Q: The target is a glycosyltransferase from Lactobacillales, with this sequence: DKTYKMDLHKKIKKVAYIGPDESYKGFFEFLKLKEIFDESEFFEFHTYGYQPKRVISGVSQHGKYNLNNIEDVYENIDILIVPSLWKETYGLVTIEALSYHKYVFVSENVGSKDLFNDYFIFKDVVELKRKMN

The starting minibinder has this sequence: MTMLEEIFKMLKLLRGYGDDFPEFVRIFQRIFKVYMNYGEDSKEYKNALKELKKLKKELKKEIKKLN

Modelled complex:
């Protein structure tokens, strides 16, 4: 089994973004997703990969990581969102998350999207919210 | 050595050098697709493991030339 199997007894799912706080990687789309879920009892929103500049309500910002603690990053997440707005040649984070047996949803712009059936590919965060329910 | 161990070794190299060697990333993604879609007893899986080990060795050589 090469995918994460959801623990039916786990009440809170940790949803994560890994990358810079930049528009082209879909950082703000991730924040929109959090807003659409607004006060969900089932999802926590987490970010990794950039230096936090301000508090963002409802989002746990963990800062930068390196190769020595990358395993800890994946150990603490359940679902990775790769919400890139621009065409990306390299989707290494998707391969990495899958290798740690995590659920991954990718935008239609991610170069590694052909690793996924259509259920895990989204065009916008409204569609993604529907798929996550 | 398992496919997953080789995948993690390759990920480590590509995180440092992937932008310098986009063709290696593309080949790795294709190999990973085989890993995801075929069982370990298949010809496809066994060939992909051989290819991954070769790709890793080739990437290490290219990194040395760069440095």
């Amino acid at each position: 089994d090469k995918t994460y199997k959801m623990d039916l007894h786990k009440k809170i799912k940790k949803v994560a973004y890994i990358g810079p706080d930049e528009s082209y990687k879909g950082f703000f789309e991730f924040l929109k997703l959090k807003e659409i879920f607004d006060e969900s009892e089932f999802f926590e929103f987490h970010t990794y990969g950039y230096q936090p500049k301000r508090v963002i309500s409802g989002v746990s910002q963990h800062g930068k990581y390196n190769l020595n603690n990358i395993e800890d990053v994946y150990e603490n997440i359940d679902i990775l969102i790769v919400p890139s707005l621009w065409k990306e040649t390299y989707g290494l984070v998707t391969i990495e998350a899958l290798s740690y047996h995590k659920y991954v949803f990718v935008s239609e712009n991610v170069g590694s999207k052909d690793l996924f059936n259509d259920y895990f590919i989204f065009k916008d965060v409204v569609e993604l919210k529907r798929k996550m329910n | 050595m398992t496919m997953l161990e080789e995948i993690f070794k390759m990920l480590k190299l590509l995180r440092g050098y992937g932008d310098d060697f986009p063709e290696f990333v593309r080949i790795f993604q294709r190999i990973f697709k085989v890993y995801m879609n075929y069982g370990e007893d298949s010809k496809e899986y066994k060939n992909a493991l051989k290819e991954l080990k070769k790709l890793k060795k080739e990437l290490k050589k290219e990194i040395k030339k760069l440095n």

A: All structures and effects here come from computed models of the complex, compared with one another, and none is measured.

Q: The first trial changes the binder's phenylalanine 8 to tyrosine and valine 25 to alanine. What happens?

A: Predicted affinity falls. In the starting binder, Phe8 on the first helix rests against the target's Ser99 and Tyr100, while Val25 on the second meets the target's Tyr90. The variant has no reliable placement, so its contacts are unknown and neither swap can be singled out.

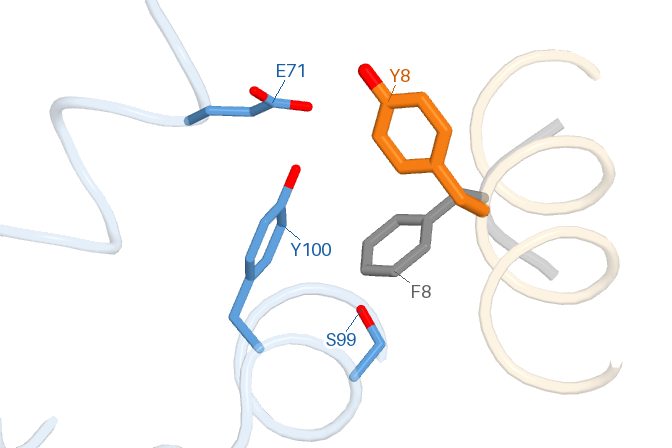
Phenylalanine 8 to tyrosine, with the old side chain gray, the new one orange, and the target's Glu71, Ser99 and Tyr100 blue. In every panel, a dashed line is a polar contact in that particular model; a bond that most other predictions lack is treated as absent in the text.

Q: What if phenylalanine 8 to tyrosine comes with proline 22 to isoleucine?

A: This also comes out behind the starting design in the prediction. Pro22, on the second helix, originally touches the target's Tyr90, and the new arrangement is uncertain. Tyr8 is common to both losses, which makes it a suspect, though it is never tried alone.

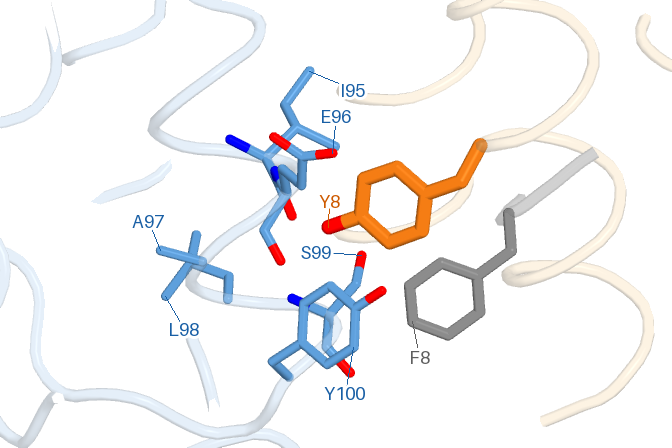
Phenylalanine 8 to tyrosine, overlaid on the earlier pose near the target's Ser99 and Tyr100.

Q: How does arginine 15 to proline fare?

A: It is expected to hurt. Arg15, on the first helix, forms a salt bridge with the target's Glu96 and leans on its Leu67. Proline removes the charge and tends to break helices, either of which could explain why no dependable binding position emerges.

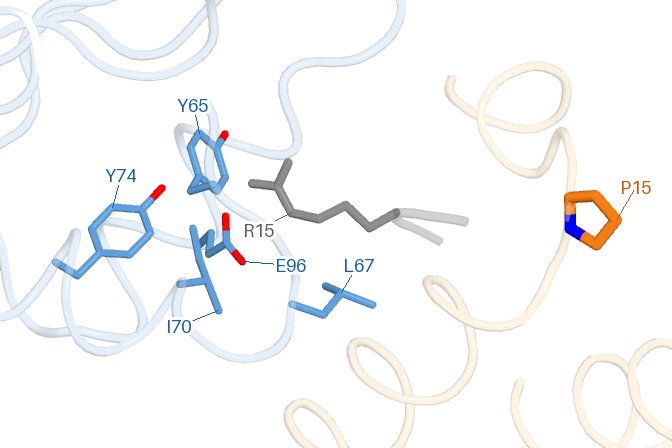
Arginine 15 to proline, overlaid on the earlier pose near the target's Leu67 and Glu96.

Q: What about phenylalanine 28 to glutamine with phenylalanine 32 to arginine?

A: The pair is predicted to destabilize the complex. These second-helix rings cover a hydrophobic patch on the target, Phe28 over Leu92 and Ile95, and Phe32 over Ile95, Leu98 and Leu115. Polar replacements probably suit that surface poorly, although their contacts cannot be established.

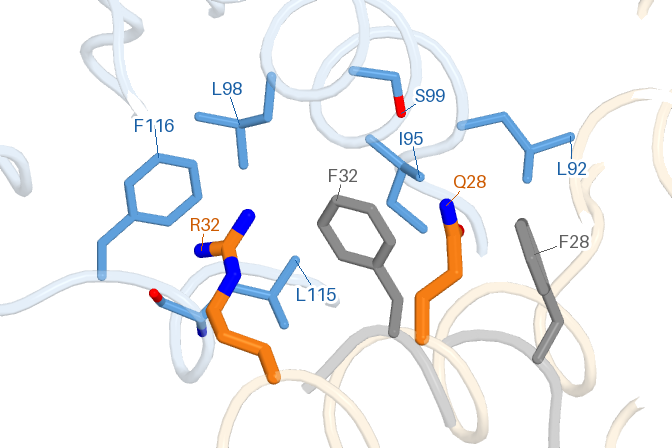
Phenylalanine 28 to glutamine and phenylalanine 32 to arginine, overlaid on the earlier pose near the target's Leu92, Ile95 and Leu115.

Q: And glutamine 29 to lysine with methionine 36 to leucine?

A: The result is a poorer predicted binder. On the second helix, Gln29 lies against the target's Ile95, while Met36 only grazes its Lys2 and Thr3. The variant's position is unresolved, and the old contacts offer no clear cause.

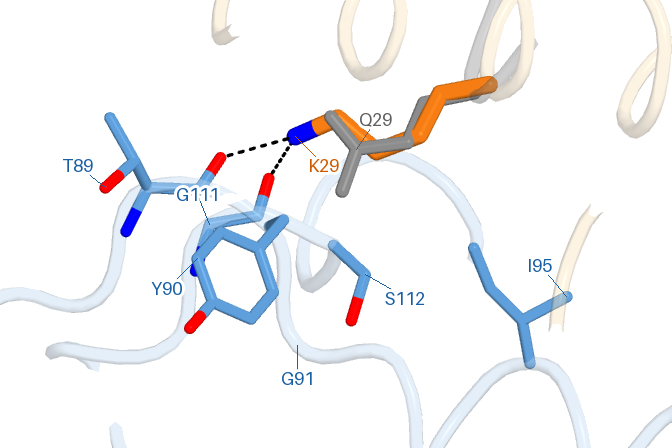
Glutamine 29 to lysine, beside the target's Tyr90 and Ile95.

Q: Suppose a trial changes leucine 4 to lysine and phenylalanine 8 to lysine?

A: Predicted affinity drops. Both original first-helix residues touch the target's Ser99, and Phe8 also meets its Tyr100. Two flexible, charged side chains may be poor substitutes for that nonpolar packing, but there is no trustworthy pose to check.

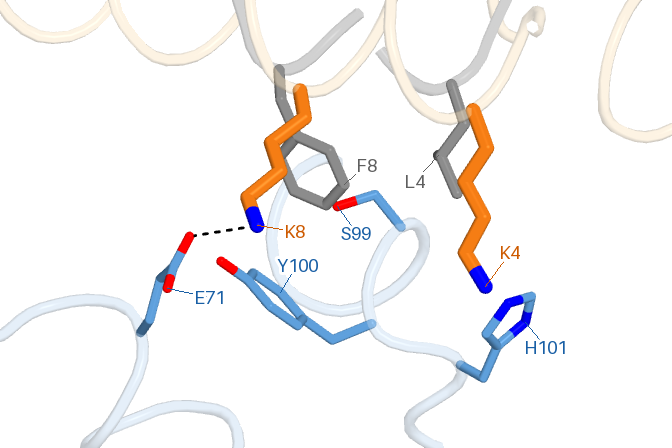
Leucine 4 to lysine and phenylalanine 8 to lysine, near the target's Ser99, Tyr100 and His101.

Q: What comes of proline 22 to alanine with glutamine 29 to arginine?

A: Together they are expected to hurt. The swaps replace residues touching the target's Tyr90 and Ile95, respectively, and leave the docking uncertain. As with lysine, a positive charge at binder position 29 may be unwelcome, but both trials include a second swap.

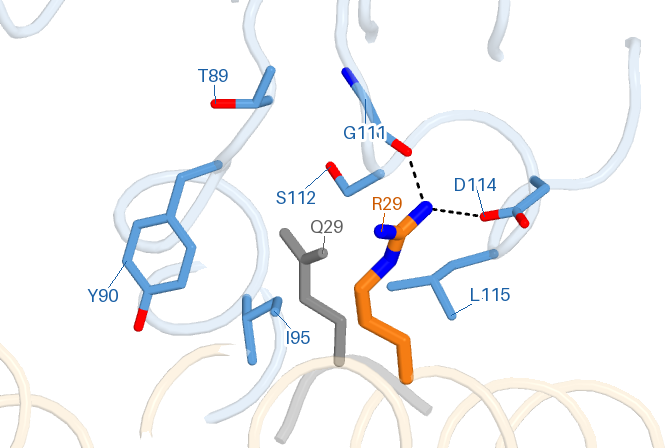
Glutamine 29 to arginine, near the target's Tyr90, Ile95 and Asp114.

Q: How about lysine 12 to tyrosine and leucine 14 to tyrosine?

A: This variant comes out behind in the prediction. On the first helix, Lys12 contacts the target's Leu67 and Leu14 its Leu92. Bulky rings might not fit there, though the variant cannot be placed well enough to tell.

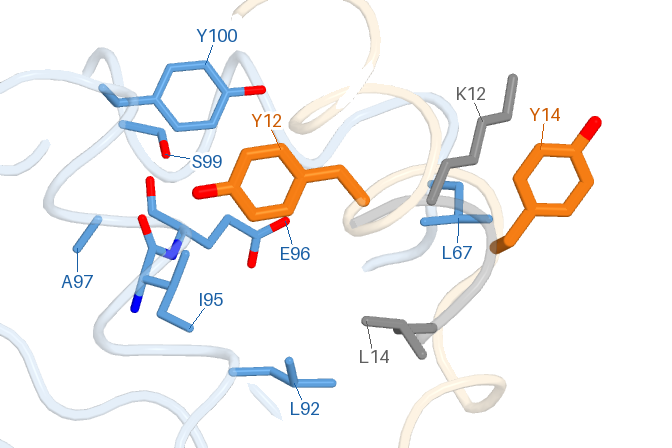
Lysine 12 to tyrosine and leucine 14 to tyrosine, overlaid on the earlier pose near the target's Leu67 and Leu92.

Q: What do phenylalanine 8 to leucine and leucine 11 to tryptophan do?

A: They are predicted to destabilize the complex. Leu11, on the first helix, sits against the target's Ile95 and Glu96. Tryptophan could crowd that spot, while Leu8 gives up the ring beside the target's Tyr100. Without a settled pose, both explanations are tentative.

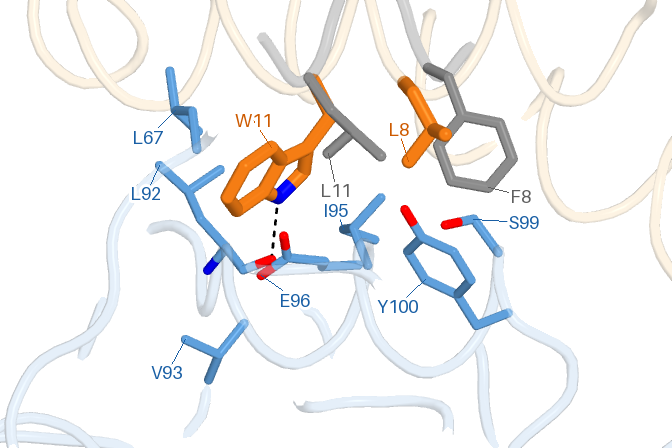
Phenylalanine 8 to leucine and leucine 11 to tryptophan, near the target's Ile95, Glu96 and Tyr100.

Q: And phenylalanine 8 to histidine?

A: Predicted affinity rises sharply. His8 keeps a ring against the target's Tyr100 and hydrogen bonds to its Ser99, which phenylalanine only touches. Elsewhere, the binder's Val25 gains contact with the target's Leu92, while Leu11 loses the target's Ile95. A compact ring with polar atoms seems to satisfy both Ser99 and Tyr100, whereas tyrosine's hydroxyl may sit too far out. This becomes the best design so far.

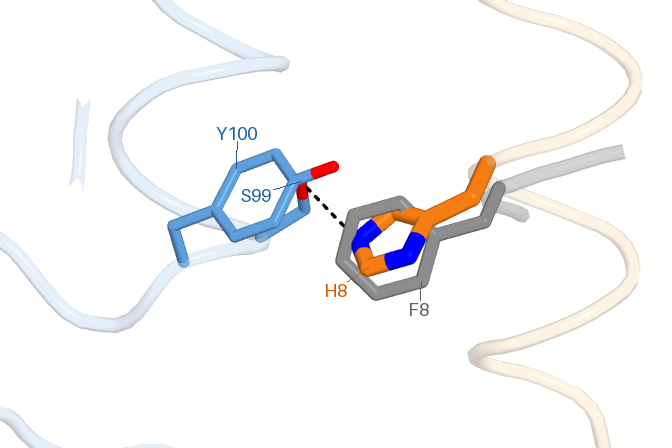
Phenylalanine 8 to histidine, beside the target's Ser99 and Tyr100.

Q: With His8 carried forward, what does arginine 15 to glutamine do?

A: It makes a far poorer predicted binder. In the best design so far, Arg15 pairs with the target's Glu96, hydrogen bonds to its Tyr65, and lies along Tyr65 and Leu67. Glutamine is shorter and neutral, so it cannot supply the salt bridge, which may be why no clear binding mode remains.

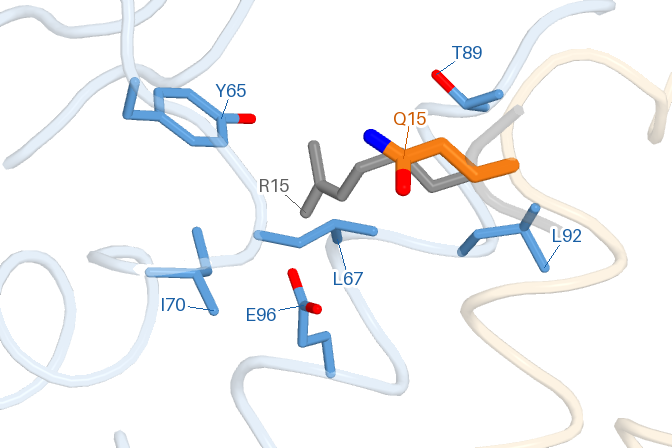
Arginine 15 to glutamine, near the target's Tyr65, Leu67 and Glu96.

Q: What about isoleucine 7 to asparagine with glutamine 29 to asparagine?

A: That comes out far behind in the prediction. Ile7, on the first helix, only brushes the target's Ser99, and Gln29 touches its Ile95. These modest contacts hardly explain so large a loss, and the new ones are unknown. Asparagine's low helix propensity may contribute.

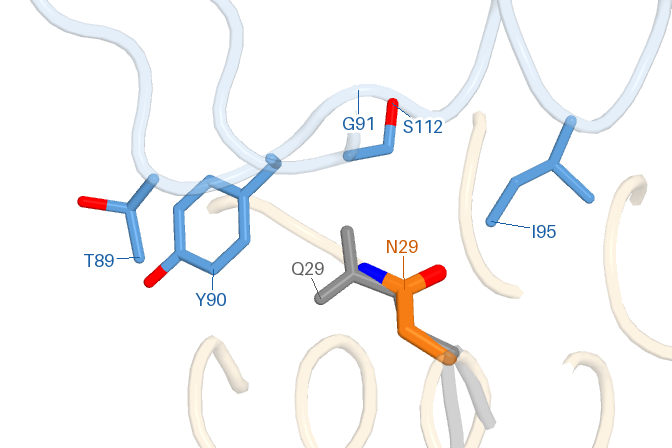
Glutamine 29 to asparagine, overlaid on the earlier pose near the target's Tyr90 and Ile95.

Q: How does arginine 15 to valine compare with the best design so far?

A: Predicted affinity falls steeply, and the binder's placement becomes unreliable. Valine can form neither the salt bridge to the target's Glu96 nor the hydrogen bond to its Tyr65. With proline and glutamine also losing, this position appears to need arginine's reach and charge.

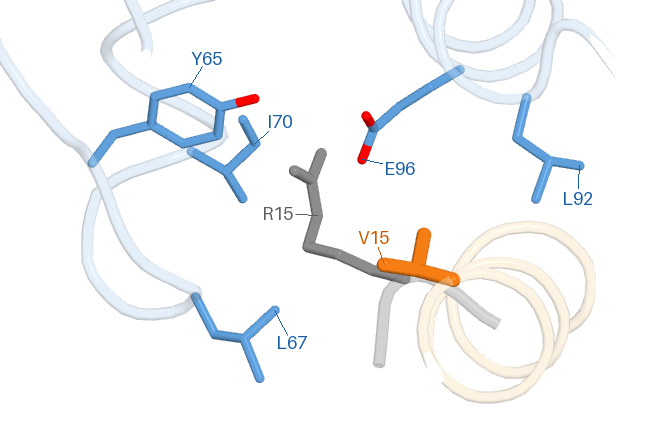
Arginine 15 to valine, near the target's Tyr65, Leu67 and Glu96.

Q: What follows from leucine 4 to glutamate and leucine 49 to phenylalanine?

A: The pair is expected to help. Where Leu4 touches the target's Ser99, Glu4 rests against its His101 and hydrogen bonds to it. The binder's Arg15 gains packing against the target's Leu92 and Glu96, while Leu14 loses contact with Leu92. Position 49, on the third helix, has no consistent target contact before or after, so Glu4 is the likelier contributor. Both swaps are kept.

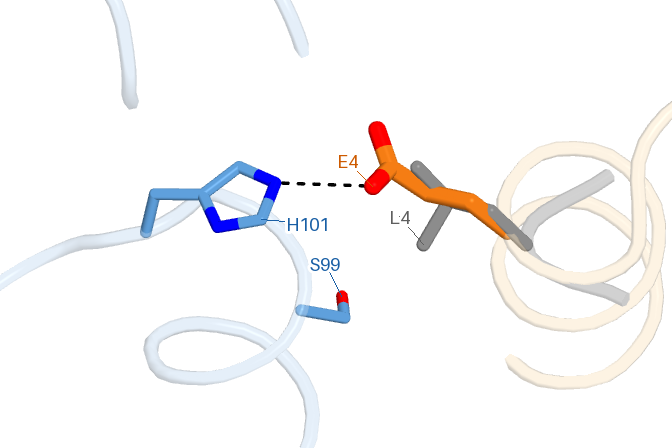
Leucine 4 to glutamate, beside the target's Ser99 and His101.

Q: From there, what about glutamine 29 to leucine with phenylalanine 32 to tyrosine?

A: This is a poorer predicted binder. Gln29 now hydrogen bonds to the backbone of the target's Tyr90; Leu29 touches Tyr90 and Ile95 but forfeits that bond. Tyr32 keeps the target's Ile95 and loses its Leu98 and Leu115, perhaps because a hydroxyl suits that greasy patch poorly. Either loss could be responsible.

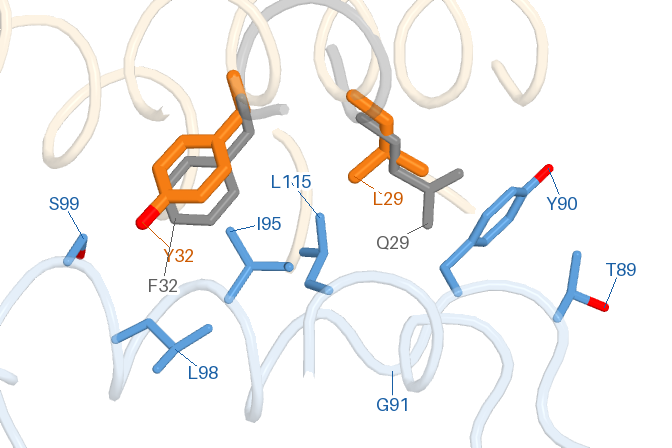
Glutamine 29 to leucine and phenylalanine 32 to tyrosine, near the target's Tyr90, Ile95, Leu98 and Leu115.

Q: What if a trial returns glutamate 4 to leucine, leaving Phe49 in place?

A: The reversal is predicted to destabilize the complex. Leu4 goes back to the target's Ser99, giving up the bond to His101. The binder's Leu14 regains the target's Leu92 as Arg15 loses it, and Gln29 loses its bond to the target's Tyr90 backbone. This isolates Glu4 as useful, plausibly because its carboxylate gives histidine a polar partner.

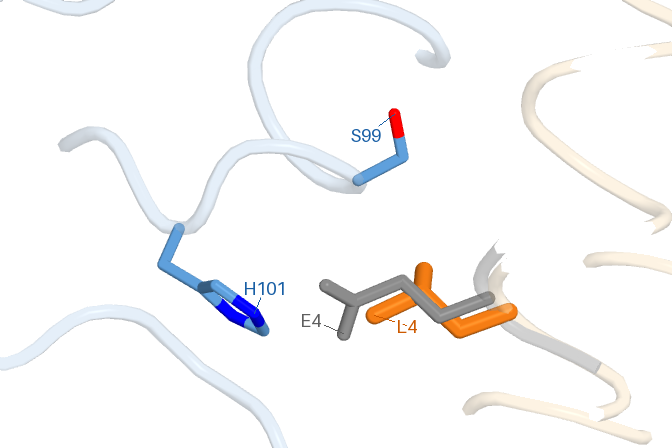
Glutamate 4 to leucine, beside the target's Ser99 and His101.

Q: How do glutamine 29 to tyrosine and glycine 39 to proline fare?

A: They come out ahead in the prediction. Tyr29 gives up glutamine's backbone bond but spreads across the target's Tyr90, Ile95, Ser112 and Leu115, and hydrogen bonds to its Asp114. A broad ring with a polar tip seems suited to this hydrophobic surface with an acidic edge. Binder position 39, in a loop, has no lasting target contact either way, though proline might stiffen that loop. The credit cannot be divided, and both swaps carry forward.

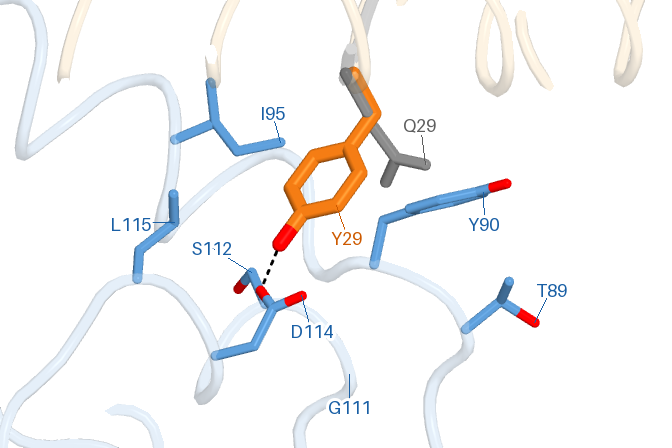
Glutamine 29 to tyrosine, among the target's Tyr90, Ile95, Ser112, Asp114 and Leu115.

Q: And arginine 26 to phenylalanine with lysine 33 to histidine?

A: These second-helix swaps are expected to hurt badly. Phe26 touches the target's Tyr90, as Arg26 does. His33 stays against the target's Leu115 but lacks the salt bridge that Lys33 makes to its Asp114, and the binder's Tyr35 loses its packing against the target's Lys2. Histidine is shorter and mostly neutral, so the missing charge pair is a plausible cause, though Phe26 may share the blame.

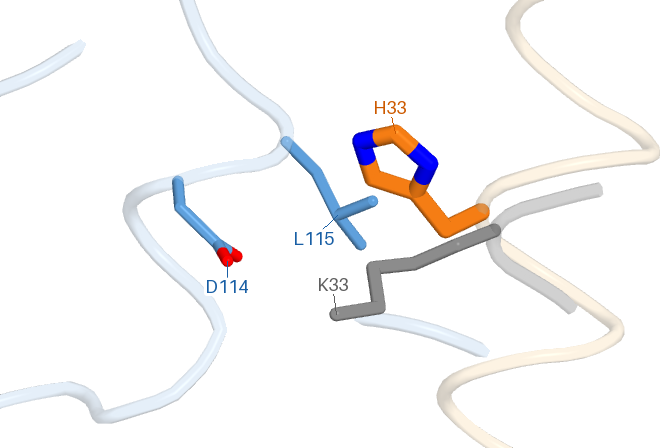
Lysine 33 to histidine, beside the target's Asp114 and Leu115.

Q: Which design is best overall?

A: The one carrying Glu4, His8, Tyr29, Pro39 and Phe49 is a far better predicted binder than the start, with a confidently modelled interface. Its sequence is: MTMEEEIHKMLKLLRGYGDDFPEFVRIFYRIFKVYMNYPEDSKEYKNAFKELKKLKKELKKEIKKLN

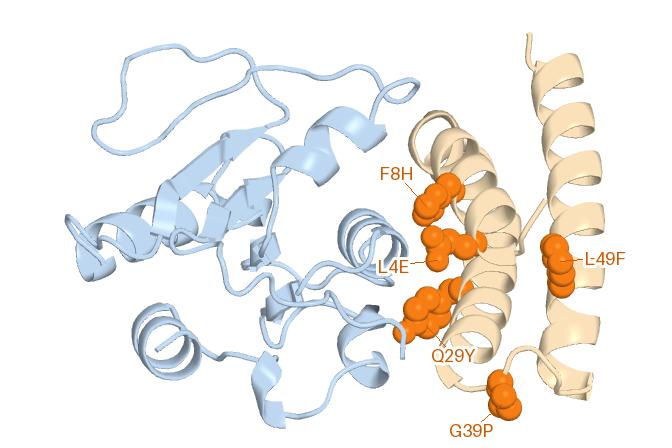
The final complex, with the target pale blue, the binder pale orange, and side chains that differ from the start as orange spheres.

Q: What does this target want from a binder?

A: The predictions favor two helices presenting a hydrophobic center surrounded by specific polar partners. In the center, the binder's Leu11, Phe28 and Phe32 gather around the target's Ile95, with Phe32 extending to Leu98 and Leu115. Tyr29 appears to link that patch to the target's Asp114, while Val25 and Arg26 rest on its Tyr90.

Around the center, single swaps support a small polar ring at binder position 8 for the target's Ser99 and Tyr100, glutamate at 4 for its His101, and arginine at 15 for its Glu96 and Tyr65. Lysine at 33, facing the target's Asp114, also looks worth keeping.

The clearest thing to avoid is replacing Arg15. Less certainly, since the evidence comes from paired swaps, the predictions disfavor polar groups at 28 and 32, bulkier rings at 8, 11, 12 and 14, and asparagine within the binding helices.